A binder for this site on the tail terminator from Rhodococcus faced a problem of mixed chemistry. The surface, mostly strands and loops, placed nonpolar side chains among acids, arginines and the exposed backbone of glycines. Covering the nonpolar groups also strips water from their polar neighbors, which then need new partners.

The target sequence was: MVVSTPLPFANAEKLVILALEDLGWTDIDPPPEDVEIGIRVNRVGGTDDGITDYPRFEISCFAPSYDEVNDLSETVRDRMLALGGEVFVLDGRRVTIDFCRTDVPPESTPYENPDRIRKTAWYQAGLMRPRPA

The starting design, a 73-residue minibinder, was: DDEKFLRKYDDYVDSIEYYFELSQQLIDQFIQAVRDGDRDQAEENFRLTIIAIEKFFRAIGWQLQLIYDYLNR

Computed backbone of the complex, before any changes:
Amino acid sequence: MVVSTPLPFANAEKLVILALEDLGWTDIDPPPEDVEIGIRVNRVGGTDDGITDYPRFEISCFAPSYDEVNDLSETVRDRMLALGGEVFVLDGRRVTIDFCRTDVPPESTPYENPDRIRKTAWYQAGLMRPRPA
Amino acid sequence: DDEKFLRKYDDYVDSIEYYFELSQQLIDQFIQAVRDGDRDQAEENFRLTIIAIEKFFRAIGWQLQLIYDYLNR
Repeated sequence: MVVSTPLPFANAEKLVILALEDLGWTDIDPPPEDVEIGIRVNRVGGTDDGITDYPRFEISCFAPSYDEVNDLSETVRDRMLALGGEVFVLDGRRVTIDFCRTDVPPESTPYENPDRIRKTAWYQAGLMRPRPA
Repeated sequence: DDEKFLRKYDDYVDSIEYYFELSQQLIDQFIQAVRDGDRDQAEENFRLTIIAIEKFFRAIGWQLQLIYDYLNR
């Protein structure tokens, strides 16, 4: 019998939302109708090897103009690329991000609402299991 | 900036120490599984040991890259 069991992997979406929330409305859902500028974060796959979780993130930025969405999406990219070596506290536990890299850089993607411009990027990260704070 | 560098440096030290300690725990669990005659558990613990050792060296690599980038900023 194994003497100790590691903690479950952290909620990767919640961690990234925490990392980006100061930039604007940030959630797993698209921004509501009355929010002009926002960020949608979804885990869209990834693997784990039993020690490290390797989530793949789809991150969409929304704004009323091309310049605004371009600036937001590149600010988000800078934040994501700076995650390597950062530690977040989630549910009272430390979660270290080993690395984060761009998989697909921000690109314009069609969106149902023509009054909103969307740019979407994909990122790959590595997350340690949670440890005591 | 220097504060950000030092914080990330310390975070990678913590990661390096964590993976080293994890590899030792997994080696101990491997040995215990061998003593228990549980071959499936022993194989899994050894597989995880190898991965933990790999992560230990990767964390050192990321820390060295951080230092290099700081010195060449």

All structures and binding effects here were model predictions, and experiments might show something different.

Two binder helices met the target. On the first, Arg7, Lys8, Asp11 and Tyr12 gathered around target Gly84 to Val87, while Ser15, Tyr18 and Tyr19 lay against target Met128. On the second, Leu48, Ile51 and Lys55 surrounded the target's own Ile51, and Trp62 covered target Asp98 and Phe99. Each new design was made from the best design so far and compared with it.

The first design carried K8T+R47Y. Binder Lys8 had hydrogen-bonded to the backbone of target Ala82 and Gly84 and rested against Glu86, whereas binder Arg47 only grazed target Asp49. Predicted binding went down, and the pair was dropped. The variant could not be placed reliably on the target. Threonine was probably too short to reach the backbone groups that lysine had bound, although the two mutations were not separated.

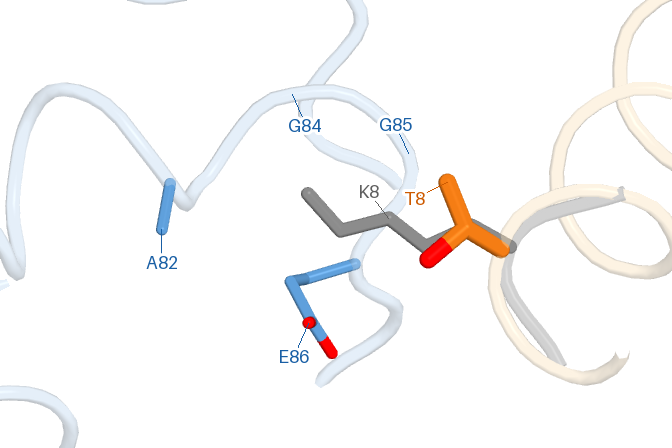
K8T, with the variant laid onto the earlier pose, near target Ala82, Gly84, Gly85 and Glu86; close-ups show the old side chain in gray, the new one in orange and target residues in blue. Here and below, any dashes link polar atoms that lie close in one sampled model; the text follows the consensus of the predictions, so the two can differ.

Y18E replaced a first-helix tyrosine that lay against target Met128 and Arg131. The predicted consequence was weakened binding. Glu18 still touched Met128 but no longer reached Arg131, despite their opposite charges. Binder Tyr19 and Gln29 gained contacts, while binder Lys55 lost its contact with target Ile51. A broad ring seemed to suit this surface better than a small, strongly hydrated carboxylate.

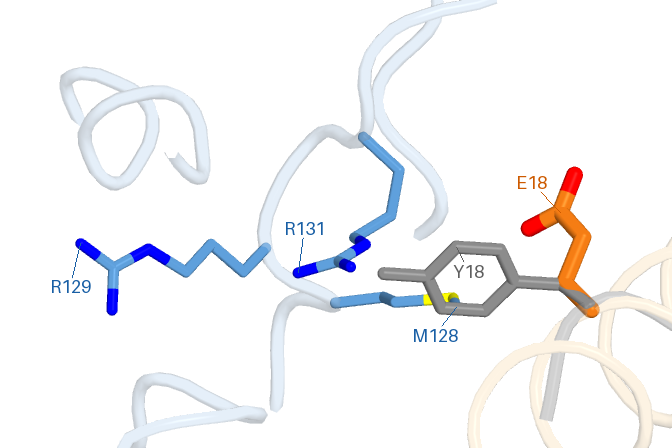
Y18E beside target Met128, Arg129 and Arg131.

R7Q+L48F altered both helices. Binder Arg7 had formed a salt bridge with target Glu86, and binder Leu48 had leaned on target Ile51. Applied to this binder, the pair was predicted to be detrimental. No dependable model of the complex emerged. Glutamine cannot form a salt bridge, and phenylalanine may have been too bulky for its place, so either could have been responsible.

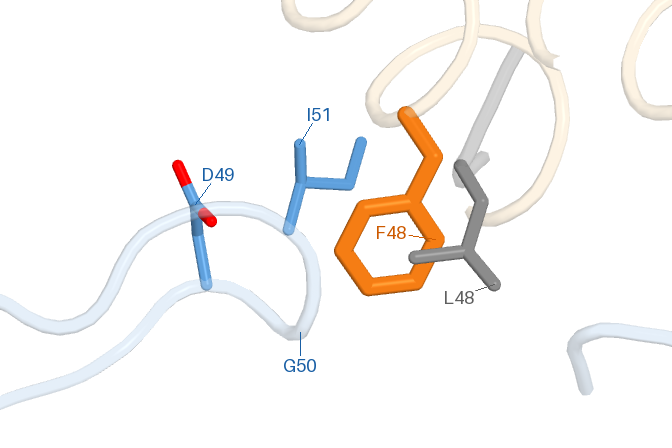
L48F beside target Asp49, Gly50 and Ile51.

Next came Y12E+L48S. Binder Tyr12 had lain over target Gly85 and hydrogen-bonded to the backbone of Gly85 and Asp98, while binder Leu48 supplied nonpolar contact with target Ile51. The prediction made this a large setback, and the binding geometry was uncertain. Glutamate plausibly cost both the ring's packing and its hydrogen bonds while bringing negative charge toward Asp98. The small, polar serine may have added to the loss.

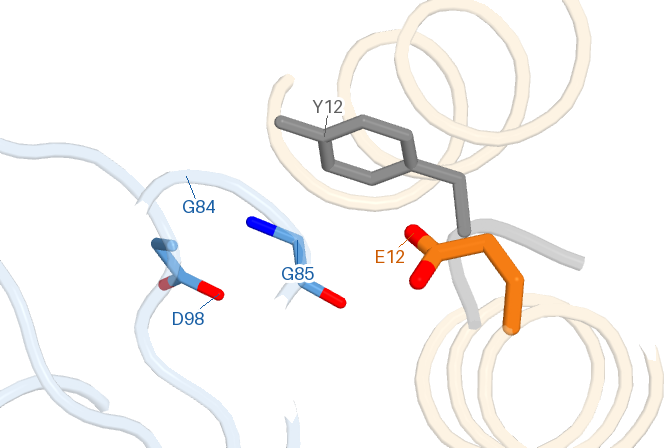
Y12E with target Gly84, Gly85 and Asp98.

K8I changed only the binder lysine that reached the backbone of target Ala82 and Gly84. The bottom line was poorer predicted binding. The binder's placement was too doubtful to assign new contacts, but this time the loss belonged to position 8 alone. An isoleucine side chain cannot donate hydrogen bonds, which suggested that lysine's amino group mattered.

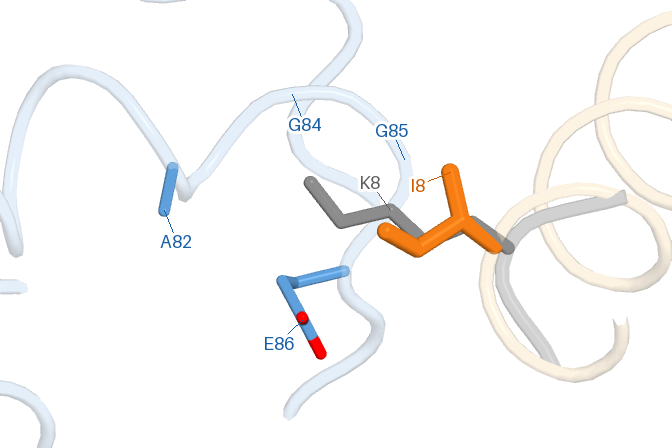
K8I, with the variant laid onto the earlier pose, near target Ala82, Gly84, Gly85 and Glu86.

In Q29H+L48K, the outgoing binder residues were Gln29, which just brushed target Val2, and Leu48, beside target Ile51. Introducing the pair kept the computed affinity about the same, so the starting design stayed in place. His29 found no lasting partner, and Lys48 still touched target Ile51, presumably through its hydrocarbon stem. The binder shifted, gaining contacts that included a salt bridge from its Asp11 to target Arg94, but losing the Arg7 salt bridge and the Lys8 backbone bonds. These changes may have offset one another.

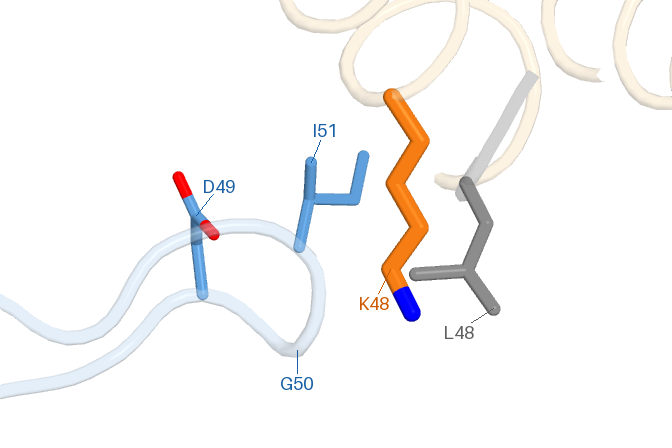
L48K beside target Asp49, Gly50 and Ile51.

D11I+Y12T changed two neighbors on the first helix. Asp11 had touched target Val87 while sitting near the similarly charged Glu86, and Tyr12 had bonded to the target backbone at Gly85 and Asp98. Modelled binding went down, with no trustworthy pose to inspect. Threonine probably could not span the distance that tyrosine had, and that loss could have hidden any benefit of removing the acid.

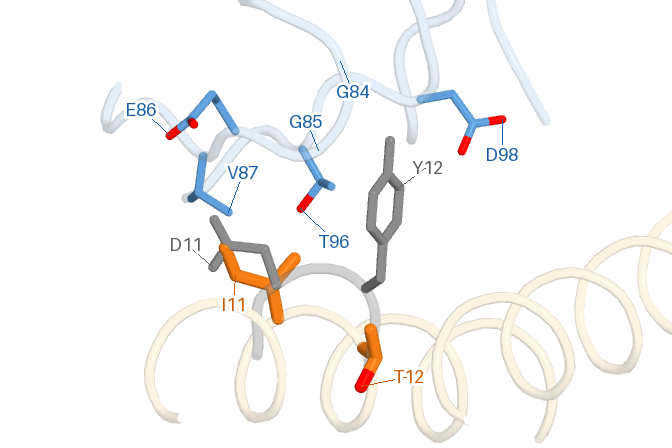
D11I+Y12T with target Gly85, Glu86, Val87, Thr96 and Asp98.

Y19L removed a binder ring that contacted target Ile51 and Met128 and hydrogen-bonded to Asp98. The consequence was weaker predicted binding, and the position of Leu19 could not be established. Leucine preserved nonpolar character but offered neither a flat ring nor a polar group, and one or both may have been useful here.

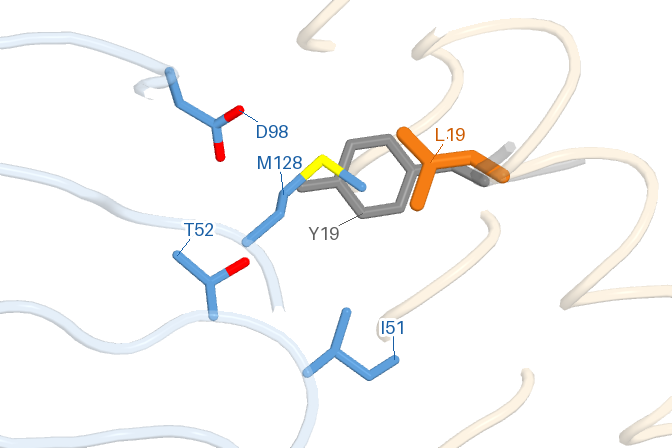
Y19L among target Ile51, Thr52, Asp98 and Met128.

D11N exchanged the binder acid beside target Glu86 and Val87 for an amide of nearly the same shape. This mutation was predicted to be strongly beneficial, and it gave the new best design so far. Asn11 kept the Val87 contact and hydrogen-bonded to the backbone of target Gly85, while binder Asp14 gained a salt bridge with target Arg131. The likely explanation was that asparagine removed the repulsion from Glu86 and supplied a hydrogen-bond donor without needing more room.

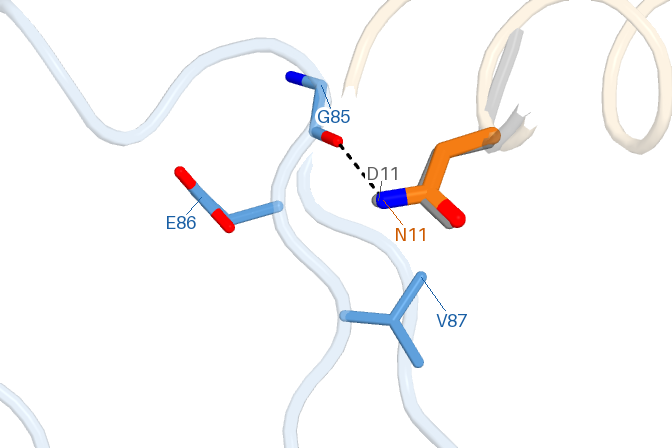
D11N beside target Gly85, Glu86 and Val87.

With D11N carried forward, N45H changed a second-helix residue that had no persistent contact with the target. By prediction it was a wash, and it was not kept. His45 was equally unengaged, so the interface probably had little to gain or lose.

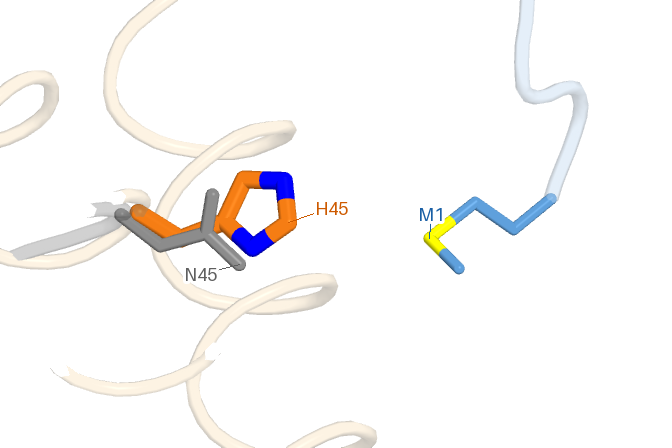
N45H shown with target Met1.

Y19H+K55T replaced two well-connected binder residues. Tyr19 had contacted target Ile51, Met128 and Asp98. Lys55 had formed a salt bridge with target Asp49, hydrogen-bonded to Tyr54 and touched Ile51 and Thr52. The bottom line was improved predicted binding, and both mutations joined D11N in the best design so far.

The binder settled into a different pose, with His19 against target Arg129 and Thr55 against target Met128. Binder Tyr12 traded its backbone hydrogen bonds for one to the side chain of target Asp98 and added packing with Thr96 and Met128, while binder Asp14 lost its salt bridge to target Arg94. The smaller side chains may have let the helices seat more favorably, but neither mutation could be credited alone.

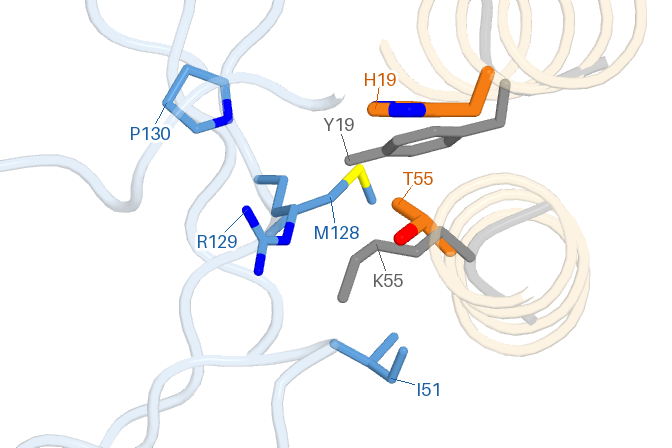
Y19H+K55T, with the old binder laid onto the new pose, near target Ile51, Met128, Arg129 and Pro130.

N11H+L26K followed. In the new pose, binder Asn11 touched target Val87, and binder Leu26 rested on target Pro6. Introducing the pair sharply lowered the predicted affinity. His11 kept the Val87 contact and bonded to the backbone of target Gly85, but Lys26 made no stable contact. The binder moved, and its Tyr12 and Asp14 reverted to earlier interactions. Losing the nonpolar contact with Pro6, or accommodating a larger ring at position 11, may have disfavored the newer pose. An added hydrogen bond evidently did not guarantee a better design.

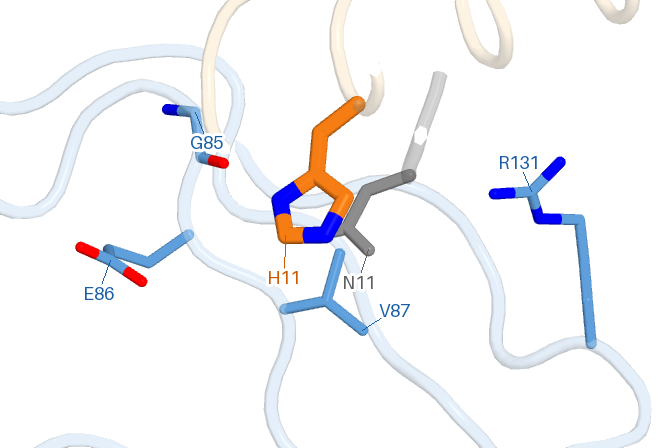
N11H with target Gly85, Glu86, Val87 and Arg131.

Y12F+I51A trimmed two binder side chains. Tyr12 had hydrogen-bonded to target Asp98 and contacted Gly85, Thr96 and Met128, while binder Ile51 sat among target Pro6, Ile51 and Arg129. Computed binding went down. In a shifted pose, Phe12 retained only Gly85, and Ala51 touched target Asp49 and Ile51. The missing hydroxyl and the reduced nonpolar bulk were both plausible causes.

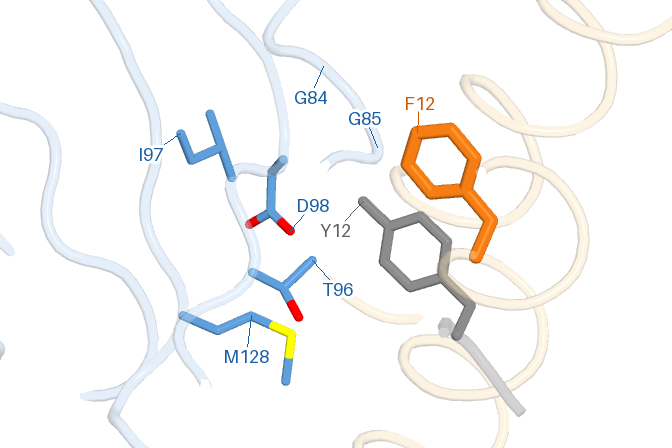
Y12F among target Gly85, Thr96, Asp98 and Met128.

K8V replaced a binder lysine that now formed a salt bridge with target Glu86, in addition to its backbone bonds to Ala82 and Gly84 and its packing along Gly84 to Glu86. Weakened binding was the predicted consequence. Val8 touched only target Gly85, and binder Tyr12 and Ser15 lost contact with target Met128. Binder Lys4 picked up the bond to Ala82, apparently without making up the difference.

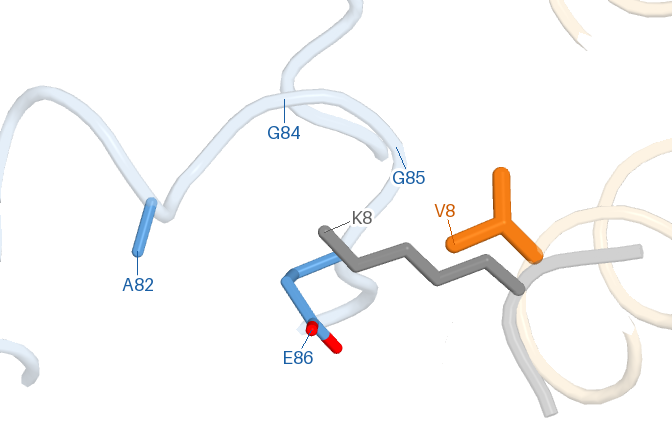
K8V near target Ala82, Gly84, Gly85 and Glu86.

K8M+E54D exchanged the same lysine for an uncharged chain of similar length and shortened binder Glu54, which lay against target Ile51. The combination was predicted to be detrimental. Asp54 kept that contact, but Met8, like valine, reached only target Gly85, and binder Tyr12 and Ser15 again lost packing. A contribution from E54D could not be excluded, but the substitutions at position 8 together suggested that length was no replacement for a charged hydrogen-bond donor.

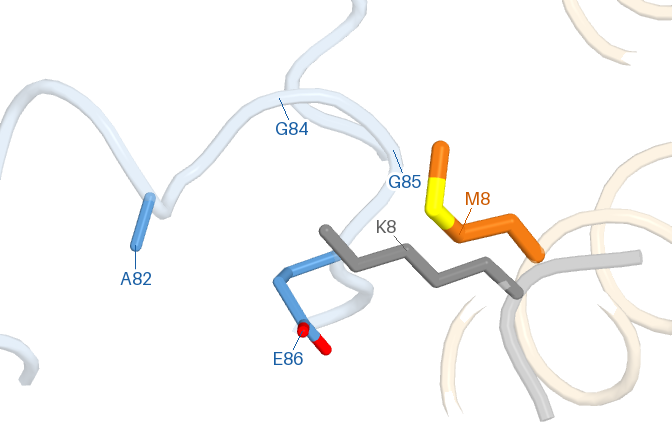
K8M near target Ala82, Gly84, Gly85 and Glu86.

I51V took one carbon from the binder isoleucine that contacted target Pro6, Ile51 and Arg129. It was likely a wash for predicted binding and was not adopted. Val51 retained all of those partners, suggesting that a slightly smaller branched side chain filled the space adequately.

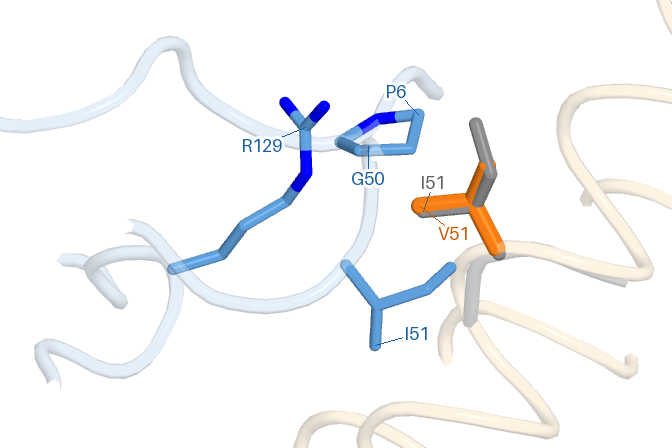
Binder I51V among target Pro6, Gly50, Ile51 and Arg129.

The best design overall carried D11N+Y19H+K55T. It was predicted to bind far better than the starting design, and its interface was modelled with confidence.

Its sequence was: DDEKFLRKYDNYVDSIEYHFELSQQLIDQFIQAVRDGDRDQAEENFRLTIIAIETFFRAIGWQLQLIYDYLNR

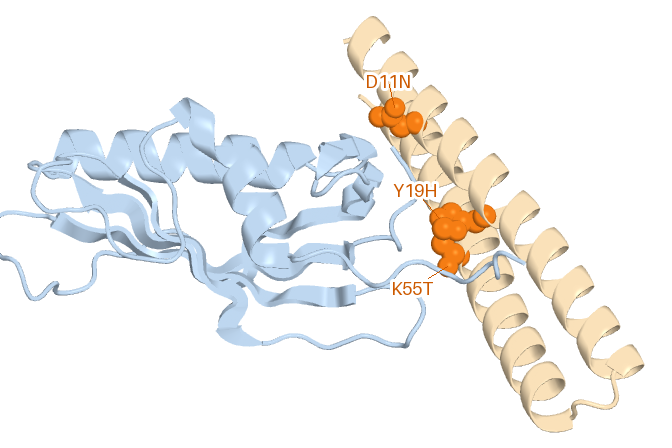
The whole final complex, with the target in pale blue, the binder in pale orange and the side chains changed by D11N+Y19H+K55T as orange spheres.

Along the target's Ala82 to Val87 stretch, the predictions favored positive charge and hydrogen-bond donors. That meant lysine at binder position 8 for the exposed backbone and Glu86, arginine at 7 for the same acid, and neutral asparagine at 11. Tyrosine was favored at 12, where it combined ring packing with a bond to target Asp98, although it was only ever changed alongside another residue. Around target Met128 to Pro132, the preferred arrangement had an aromatic ring at binder position 18, with histidine at 19 and threonine at 55 as a pair.

Binder Leu22, Leu26, Leu48 and either isoleucine or valine at 51 gave target Pro6 a nonpolar cover. In the final model, binder Arg58 engaged target Asp49, Thr52 and Tyr54, and binder Trp62 lay over target Asp98 and Phe99, though neither position was varied. The predictions argued against acids at binder positions 11 and 18 and probably 12, uncharged replacements for Lys8, leucine at 19 on its own and, less certainly, lysine at 26 or alanine at 51.